The target is a DUF4242 domain-containing protein from a Myxococcales bacterium.

Target sequence: MVVFEVYLTPGANPEELFTRETLEETRAKVMTLEEAERSGLSGFKPTEHPGELRLVMCDDREARFVHMRLEGSGIVSSFRGHEVDAELR

Starting nanobody, numbered sequentially along the chain: EVQLQESGGGLVQAGGSLRLSCAASGSISRYDLLGWYRQAPGKQREVVAVILRSGRTYYVDSVKGRFTISRDNAKNTVYLQMNSLKPEDTAVYYCNVESWDGKTPSEWGKGTLVTVSS

Here is the predicted structure of the unmutated complex.
Amino acid sequence: MVVFEVYLTPGANPEELFTRETLEETRAKVMTLEEAERSGLSGFKPTEHPGELRLVMCDDREARFVHMRLEGSGIVSSFRGHEVDAELR
Amino acid sequence: EVQLQESGGGLVQAGGSLRLSCAASGSISRYDLLGWYRQAPGKQREVVAVILRSGRTYYVDSVKGRFTISRDNAKNTVYLQMNSLKPEDTAVYYCNVESWDGKTPSEWGKGTLVTVSS
């Protein structure tokens, strides 16, 4: 799996990160830090305001598409991605 | 920024093999994802194979067991070994590299044509 740590622009609506069609195609999961911790994911240290942090998790083969969407997004102020061993359900 | 150049394409009979190379003008060790993609006439560009920084690989189902992606960081080169080629593998093959640092643009090669005759 791959996770992207995404900081949204202040006041942005997180539901605008991906269209419904995109989420269905990629099976990507968008989580707050709290949601990720409840799911057993750990080791994420916020470098900016935690309330604007979203974790976007996807399968390895979808990582290029998710990365392209984040690069092109008008509501993303910064992001960083890395590989993880966790699996999406 | 890195420039990518594919080579090794050509005409081959079905059942044959080709090895594609993607030579980079700089270091590839810093990229998080290296990949091969293909575009057949009249179709969208599709993923063929990717290799991650960790060495994990993914292949589209139609090439599993026939194609192998690999990398040589010392030579700044990505390879695609293509065995048991089929006419449906006919396409322009592109390499791509990307970094997930939120700063570095992804880079594409110019493509190399593979034609598989029946």

All structures here are predictions, and each effect on binding is computed from the modelled interface rather than measured.

The first step, L33I in the binder's CDR1, is predicted to impair binding. L33 only grazes target A63 and R64, whereas isoleucine packs against R64. Elsewhere, though, binder R56 loses its hydrogen bond to the backbone of target M1, and binder W100 comes off target H82. The β-branched side chain may shift the fit enough to cost more than it adds, and L33 stays.

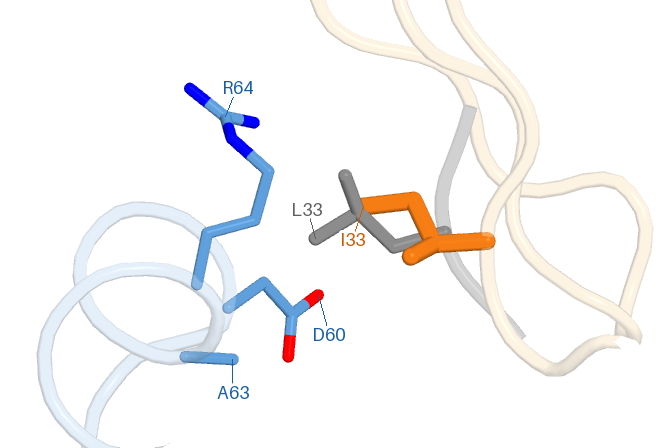
L33I beside target D60, A63 and R64, with the old side chain gray, the new one orange and target residues blue. The close-ups each come from a single predicted structure, whose polar contacts are dashed; only those that persist from model to model count as bonds in the text.

L33F, at the same position, is also a predicted loss. The ring rests against target R64, and salt bridges form from binder D32 to target R80 and from binder E98 to target R64. However, binder R53 now sits near the like charge of R80, and binder W100 again loses target H82. That shared loss suggests that both replacements disturb how the tryptophan sits.

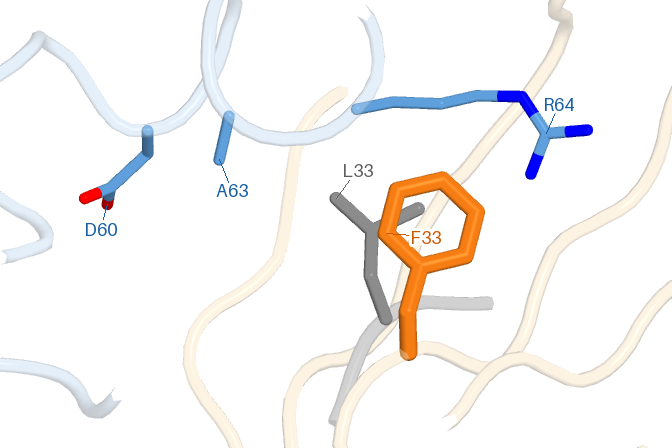
L33F with target D60, A63 and R64.

Combining R56F, E98N and W100V sends computed binding down sharply. In the starting binder, R56 forms salt bridges with target D60, E83 and D85, while E98 hydrogen-bonds to target H67. Binder W100 lies against target V2, F4, A63, H67, G81 and H82. The variant cannot be placed reliably on the target, and the damage cannot be assigned to any one mutation.

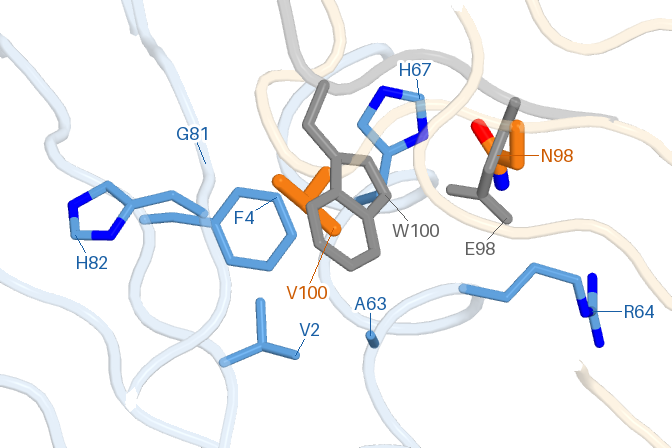
W100V and E98N laid onto the earlier design's pose, near target V2, F4, R64, H67 and H82.

E98M alone gives a large predicted loss. This CDR3 glutamate packs against target R64 and H67 and hydrogen-bonds to the histidine, while the methionine variant has no dependable pose. Methionine offers length without the carboxylate, so this basic stretch of target helix probably prefers a polar, acidic partner.

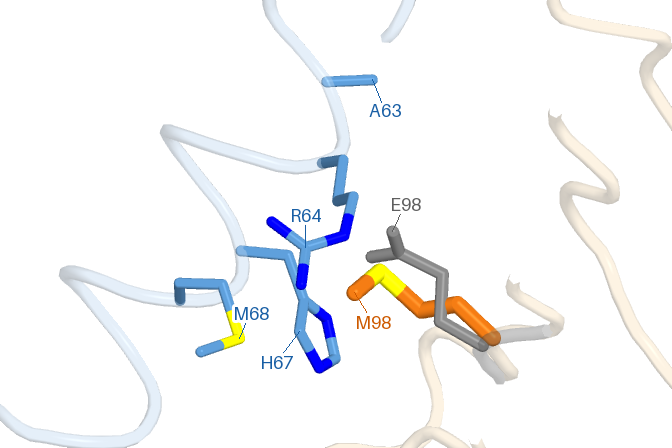
E98M beside target A63, R64, H67 and M68.

With S106D in CDR3, computed binding goes up, and this becomes the best design so far. The serine makes only marginal contact with target E71, and the aspartate puts a negative charge near that same glutamate. Like charges normally repel, so these contacts do not explain the gain.

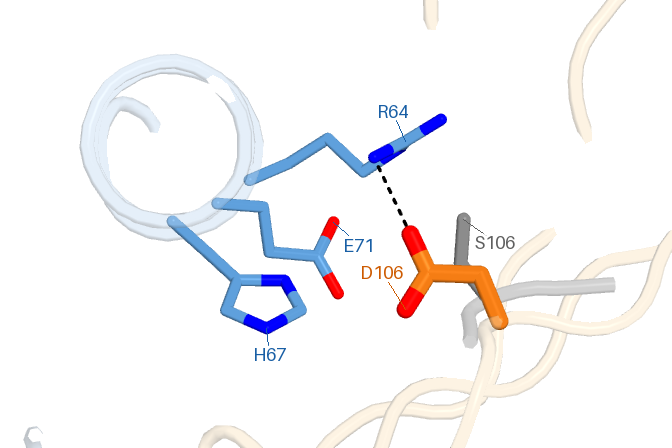
S106D with target R64, H67 and E71.

On that new background, T104P is predicted to bind far worse. Binder T104 has no persistent contact with the target, yet the proline variant yields no trustworthy complex. Proline restricts the backbone and removes an amide hydrogen, so it may distort the CDR3 loop that presents W100. The threonine is kept.

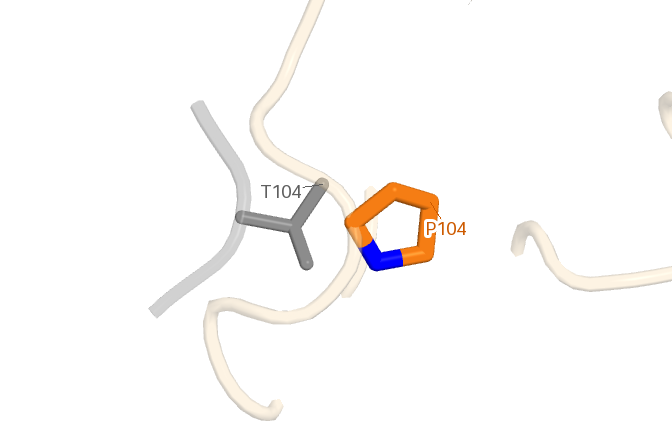
T104P, with no target residue close enough to draw.

The next step combines R30S, Y58D and E98D, and is superior by the score. Binder position 30 has no lasting target contact before or after. Binder Y58 packs against target R61, and D58 keeps that packing and adds a salt bridge, although it lies near the like charge of target D59. The shorter binder D98 still packs against target R64 and H67 and hydrogen-bonds to H67, but lacks the R64 salt bridge that E98 makes in the preceding design.

New packing also appears between binder Y37 and target F65, binder V47 and target R61, and binder V50 and target D60. A closer fit along this helix could account for the gain, though no single mutation can take the credit. All three are carried forward.

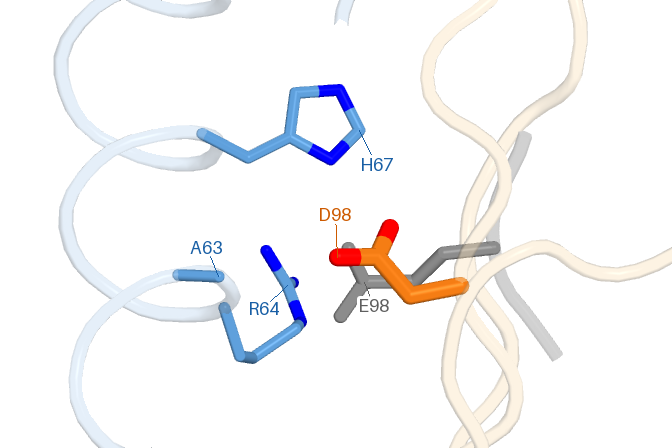
E98D beside target A63, R64 and H67.

R56M in CDR2 is predicted to impair binding severely. The arginine pairs with target D60 and D85 and hydrogen-bonds to the backbones of target M1 and V84, whereas methionine merely brushes D60 and E83. Binder R53 also loses its backbone hydrogen bond to target E83, and binder L33 its packing on target R64. An uncharged side chain with no hydrogen-bond donors seems poorly suited to this acidic patch.

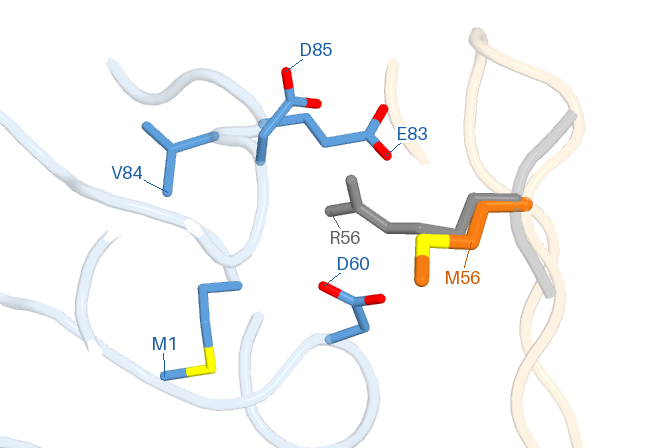
R56M among target M1, D60, E83, V84 and D85.

V50D is inferior by the score. Binder V50 sits against target D60 and R61, and aspartate trades that packing for a salt bridge with target R64. Binder Y37 and S99 gain hydrogen bonds to target R64 and H67, respectively. However, the packing of binder Y37 on target F65 and binder V47 on target R61 disappears, as does the bond from binder R56 to the target V84 backbone. The new polar contacts apparently do not repay the lost fit, so V50 remains.

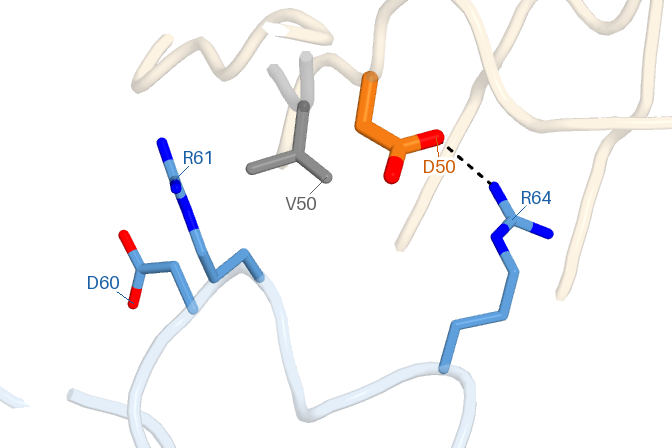
V50D with target D60, R61 and R64.

G102R leaves computed binding about the same. The CDR3 glycine just reaches target F79, and arginine skims target E71, V76, S77 and F79 without engaging any firmly. Binder W100 gains packing on target E83, while binder L33 loses it on target R64. The extra reach seems to add little, and the mutation is not kept.

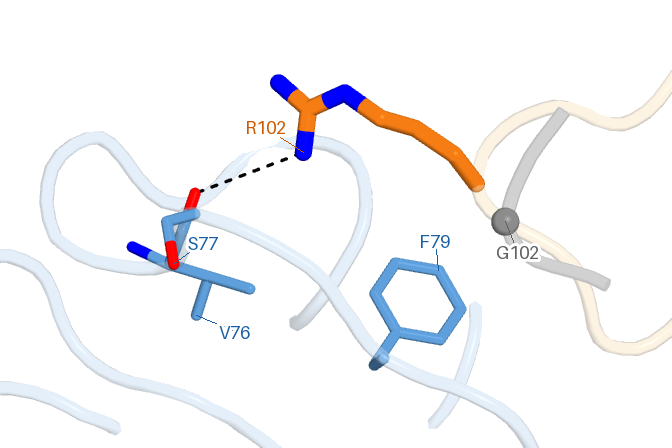
G102R near target V76, S77 and F79.

W100D produces a large predicted loss. The binder's tryptophan spans target V2, F4, G81 and H82 on the strands and A63 and H67 on the helix, and its backbone hydrogen-bonds to that of G81. With aspartate, no reliable binding pose emerges. A small charged group presumably cannot replace a broad aromatic ring on this partly hydrophobic surface.

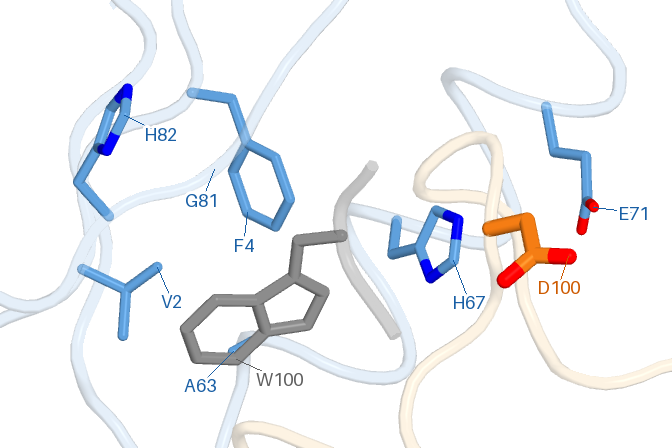
W100D laid onto the earlier design's pose, with target V2, F4, A63, H67, G81 and H82.

Together, L52K, S54G and D98E are predicted to bind much worse. In the best design so far, binder L52 packs against target D60 and E83, binder S54 hydrogen-bonds to E83 through backbone and side chain, and binder D98 engages target R64 and H67. The variant's placement is too uncertain to read contacts from. Losing the leucine's packing and the serine's hydroxyl could loosen CDR2, but this step does not separate the mutations.

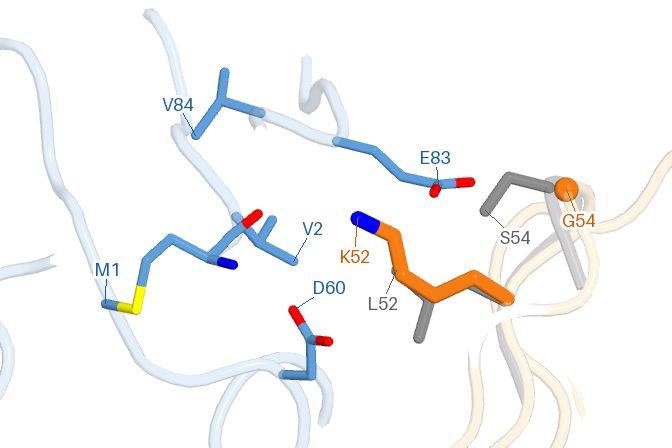
L52K and S54G laid onto the earlier design's pose, beside target M1, V2, D60, E83 and V84.

D98E by itself is essentially level by the score. Glutamate preserves the packing on target R64 and H67 and the hydrogen bond to H67, and adds a salt bridge to R64. Binder L33 gains contact with target A63, and binder D58 with target D60 and the R61 backbone, without a net benefit. D98 stays. Either acid appears acceptable, which points to the CDR2 mutations, or their combination with D98E, as the problem in the previous step.

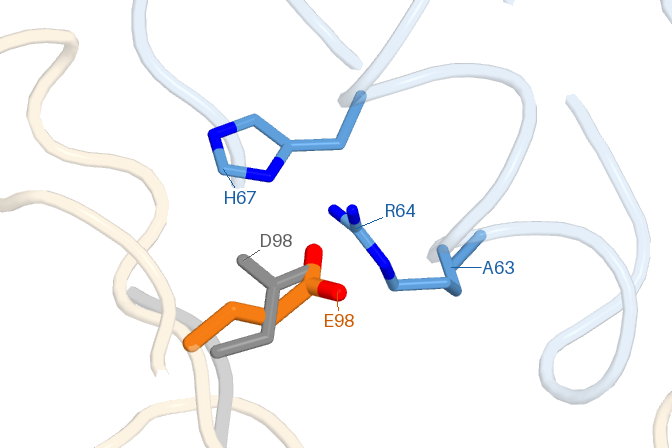
D98E with target A63, R64 and H67.

D58N is predicted to improve binding and becomes the best design so far. Asparagine keeps the packing against target R61, giving up the salt bridge but also removing the negative charge next to target D59. Relief of that repulsion plausibly outweighs the lost ion pair. Where opposite charges sit close together on a target, a neutral polar side chain can be the better match.

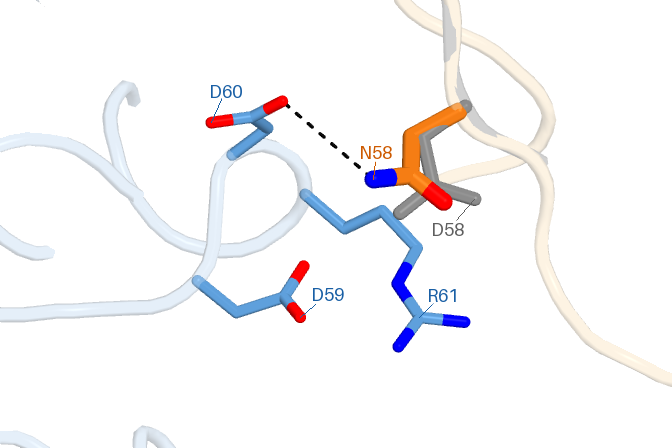
D58N beside target D59, D60 and R61.

With D32S, N58D and D98E together, computed binding drops steeply. Beforehand, binder D32 lightly contacts target E83, and binder N58 rests on target R61. Binder D98 hydrogen-bonds to target H67 and, in this background, forms a salt bridge with target R64. The variant has no convincing pose. Since D58 with E98 is tolerated in an earlier step, suspicion falls on D32S in this combination, although its slight contact does not explain so large a loss.

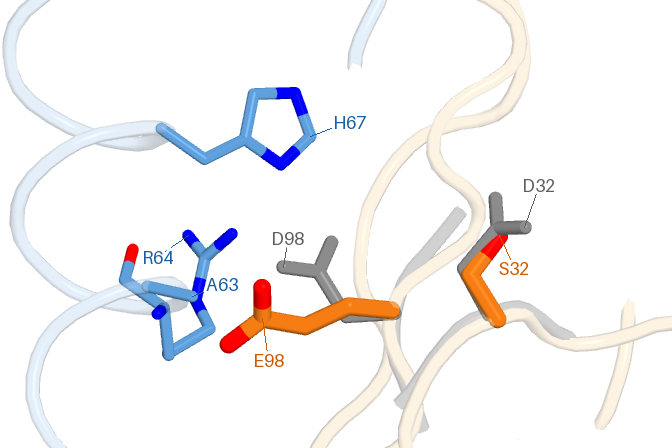
D98E and D32S laid onto the earlier design's pose, with target A63, R64 and H67.

Y59Q makes no appreciable difference to predicted binding. Both residues hydrogen-bond to target R61 through the binder's backbone, which probably explains why the side chain can change. A close approach between the like charges of binder K64 and target R61 disappears without evident benefit, and Y59 is retained.

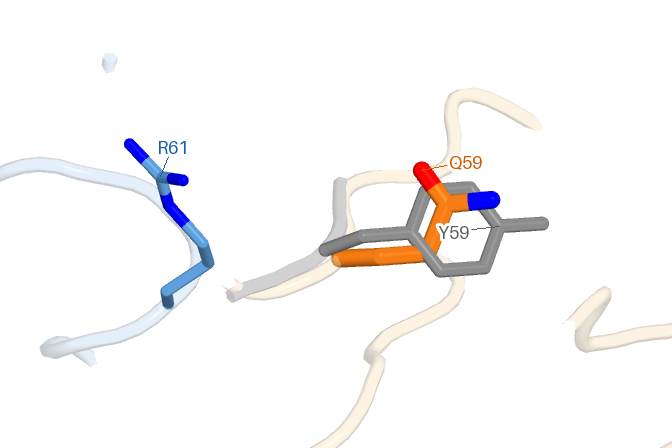
Y59Q next to target R61.

R56L is a predicted loss. Leucine only grazes target D60 and E83, giving up arginine's salt bridges to target D60 and D85 and its hydrogen bonds to the M1 and V84 backbones. Binder R53 and S54 also lose their backbone hydrogen bonds to target E83, and a new bond from binder N96 to target R64 does not appear to compensate. As with methionine, a hydrophobic side chain seems unable to support this polar network.

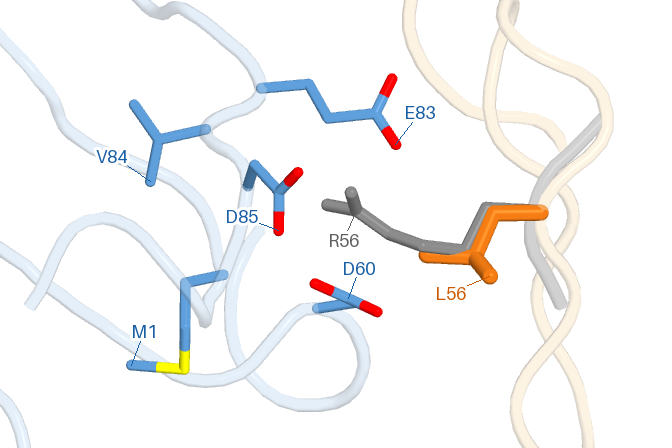
R56L among target M1, D60, E83, V84 and D85.

The best design overall is the one reached with D58N. It carries R30S, Y58N, E98D and S106D relative to the start, is predicted to bind far better, and has a confidently modelled interface.

Final sequence: EVQLQESGGGLVQAGGSLRLSCAASGSISSYDLLGWYRQAPGKQREVVAVILRSGRTNYVDSVKGRFTISRDNAKNTVYLQMNSLKPEDTAVYYCNVDSWDGKTPDEWGKGTLVTVSS

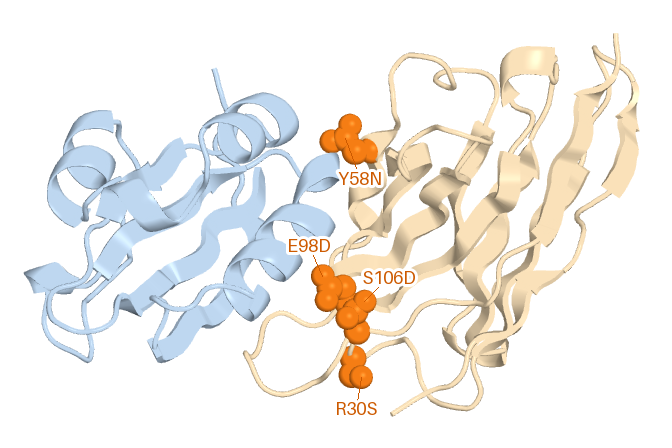
The whole final complex, with the target pale blue, the binder pale orange and the side chains that differ from the start as orange spheres.

Against this target, the predictions favor two anchors on the binder. One is the large aromatic W100, lying across target V2, F4, A63, H67, G81 and H82. The other is the positively charged R56, which pairs with target D60 and D85 and bonds to the M1 and V84 backbones. Beside it, binder L52, R53 and S54 hold target E83 through packing and hydrogen bonds.

Along the target helix, the predictions favor an acid of either length at binder position 98, facing target R64 and H67, and neutral asparagine over aspartate at 58, near target D59 and R61. Aspartate is preferred to serine at binder position 106, and in the final model it forms a salt bridge with target R64 despite remaining near E71. Binder L33, Y37, V47, V50 and W108 supply packing along target D60, R61, R64 and F65.

The changes to avoid, by these predictions, are hydrophobic replacements at binder positions 56 and 98, aspartate at 50 or 100, isoleucine or phenylalanine at 33, and proline at 104. An added salt bridge does not reliably raise computed binding here, especially when it costs packing or brings like charges together.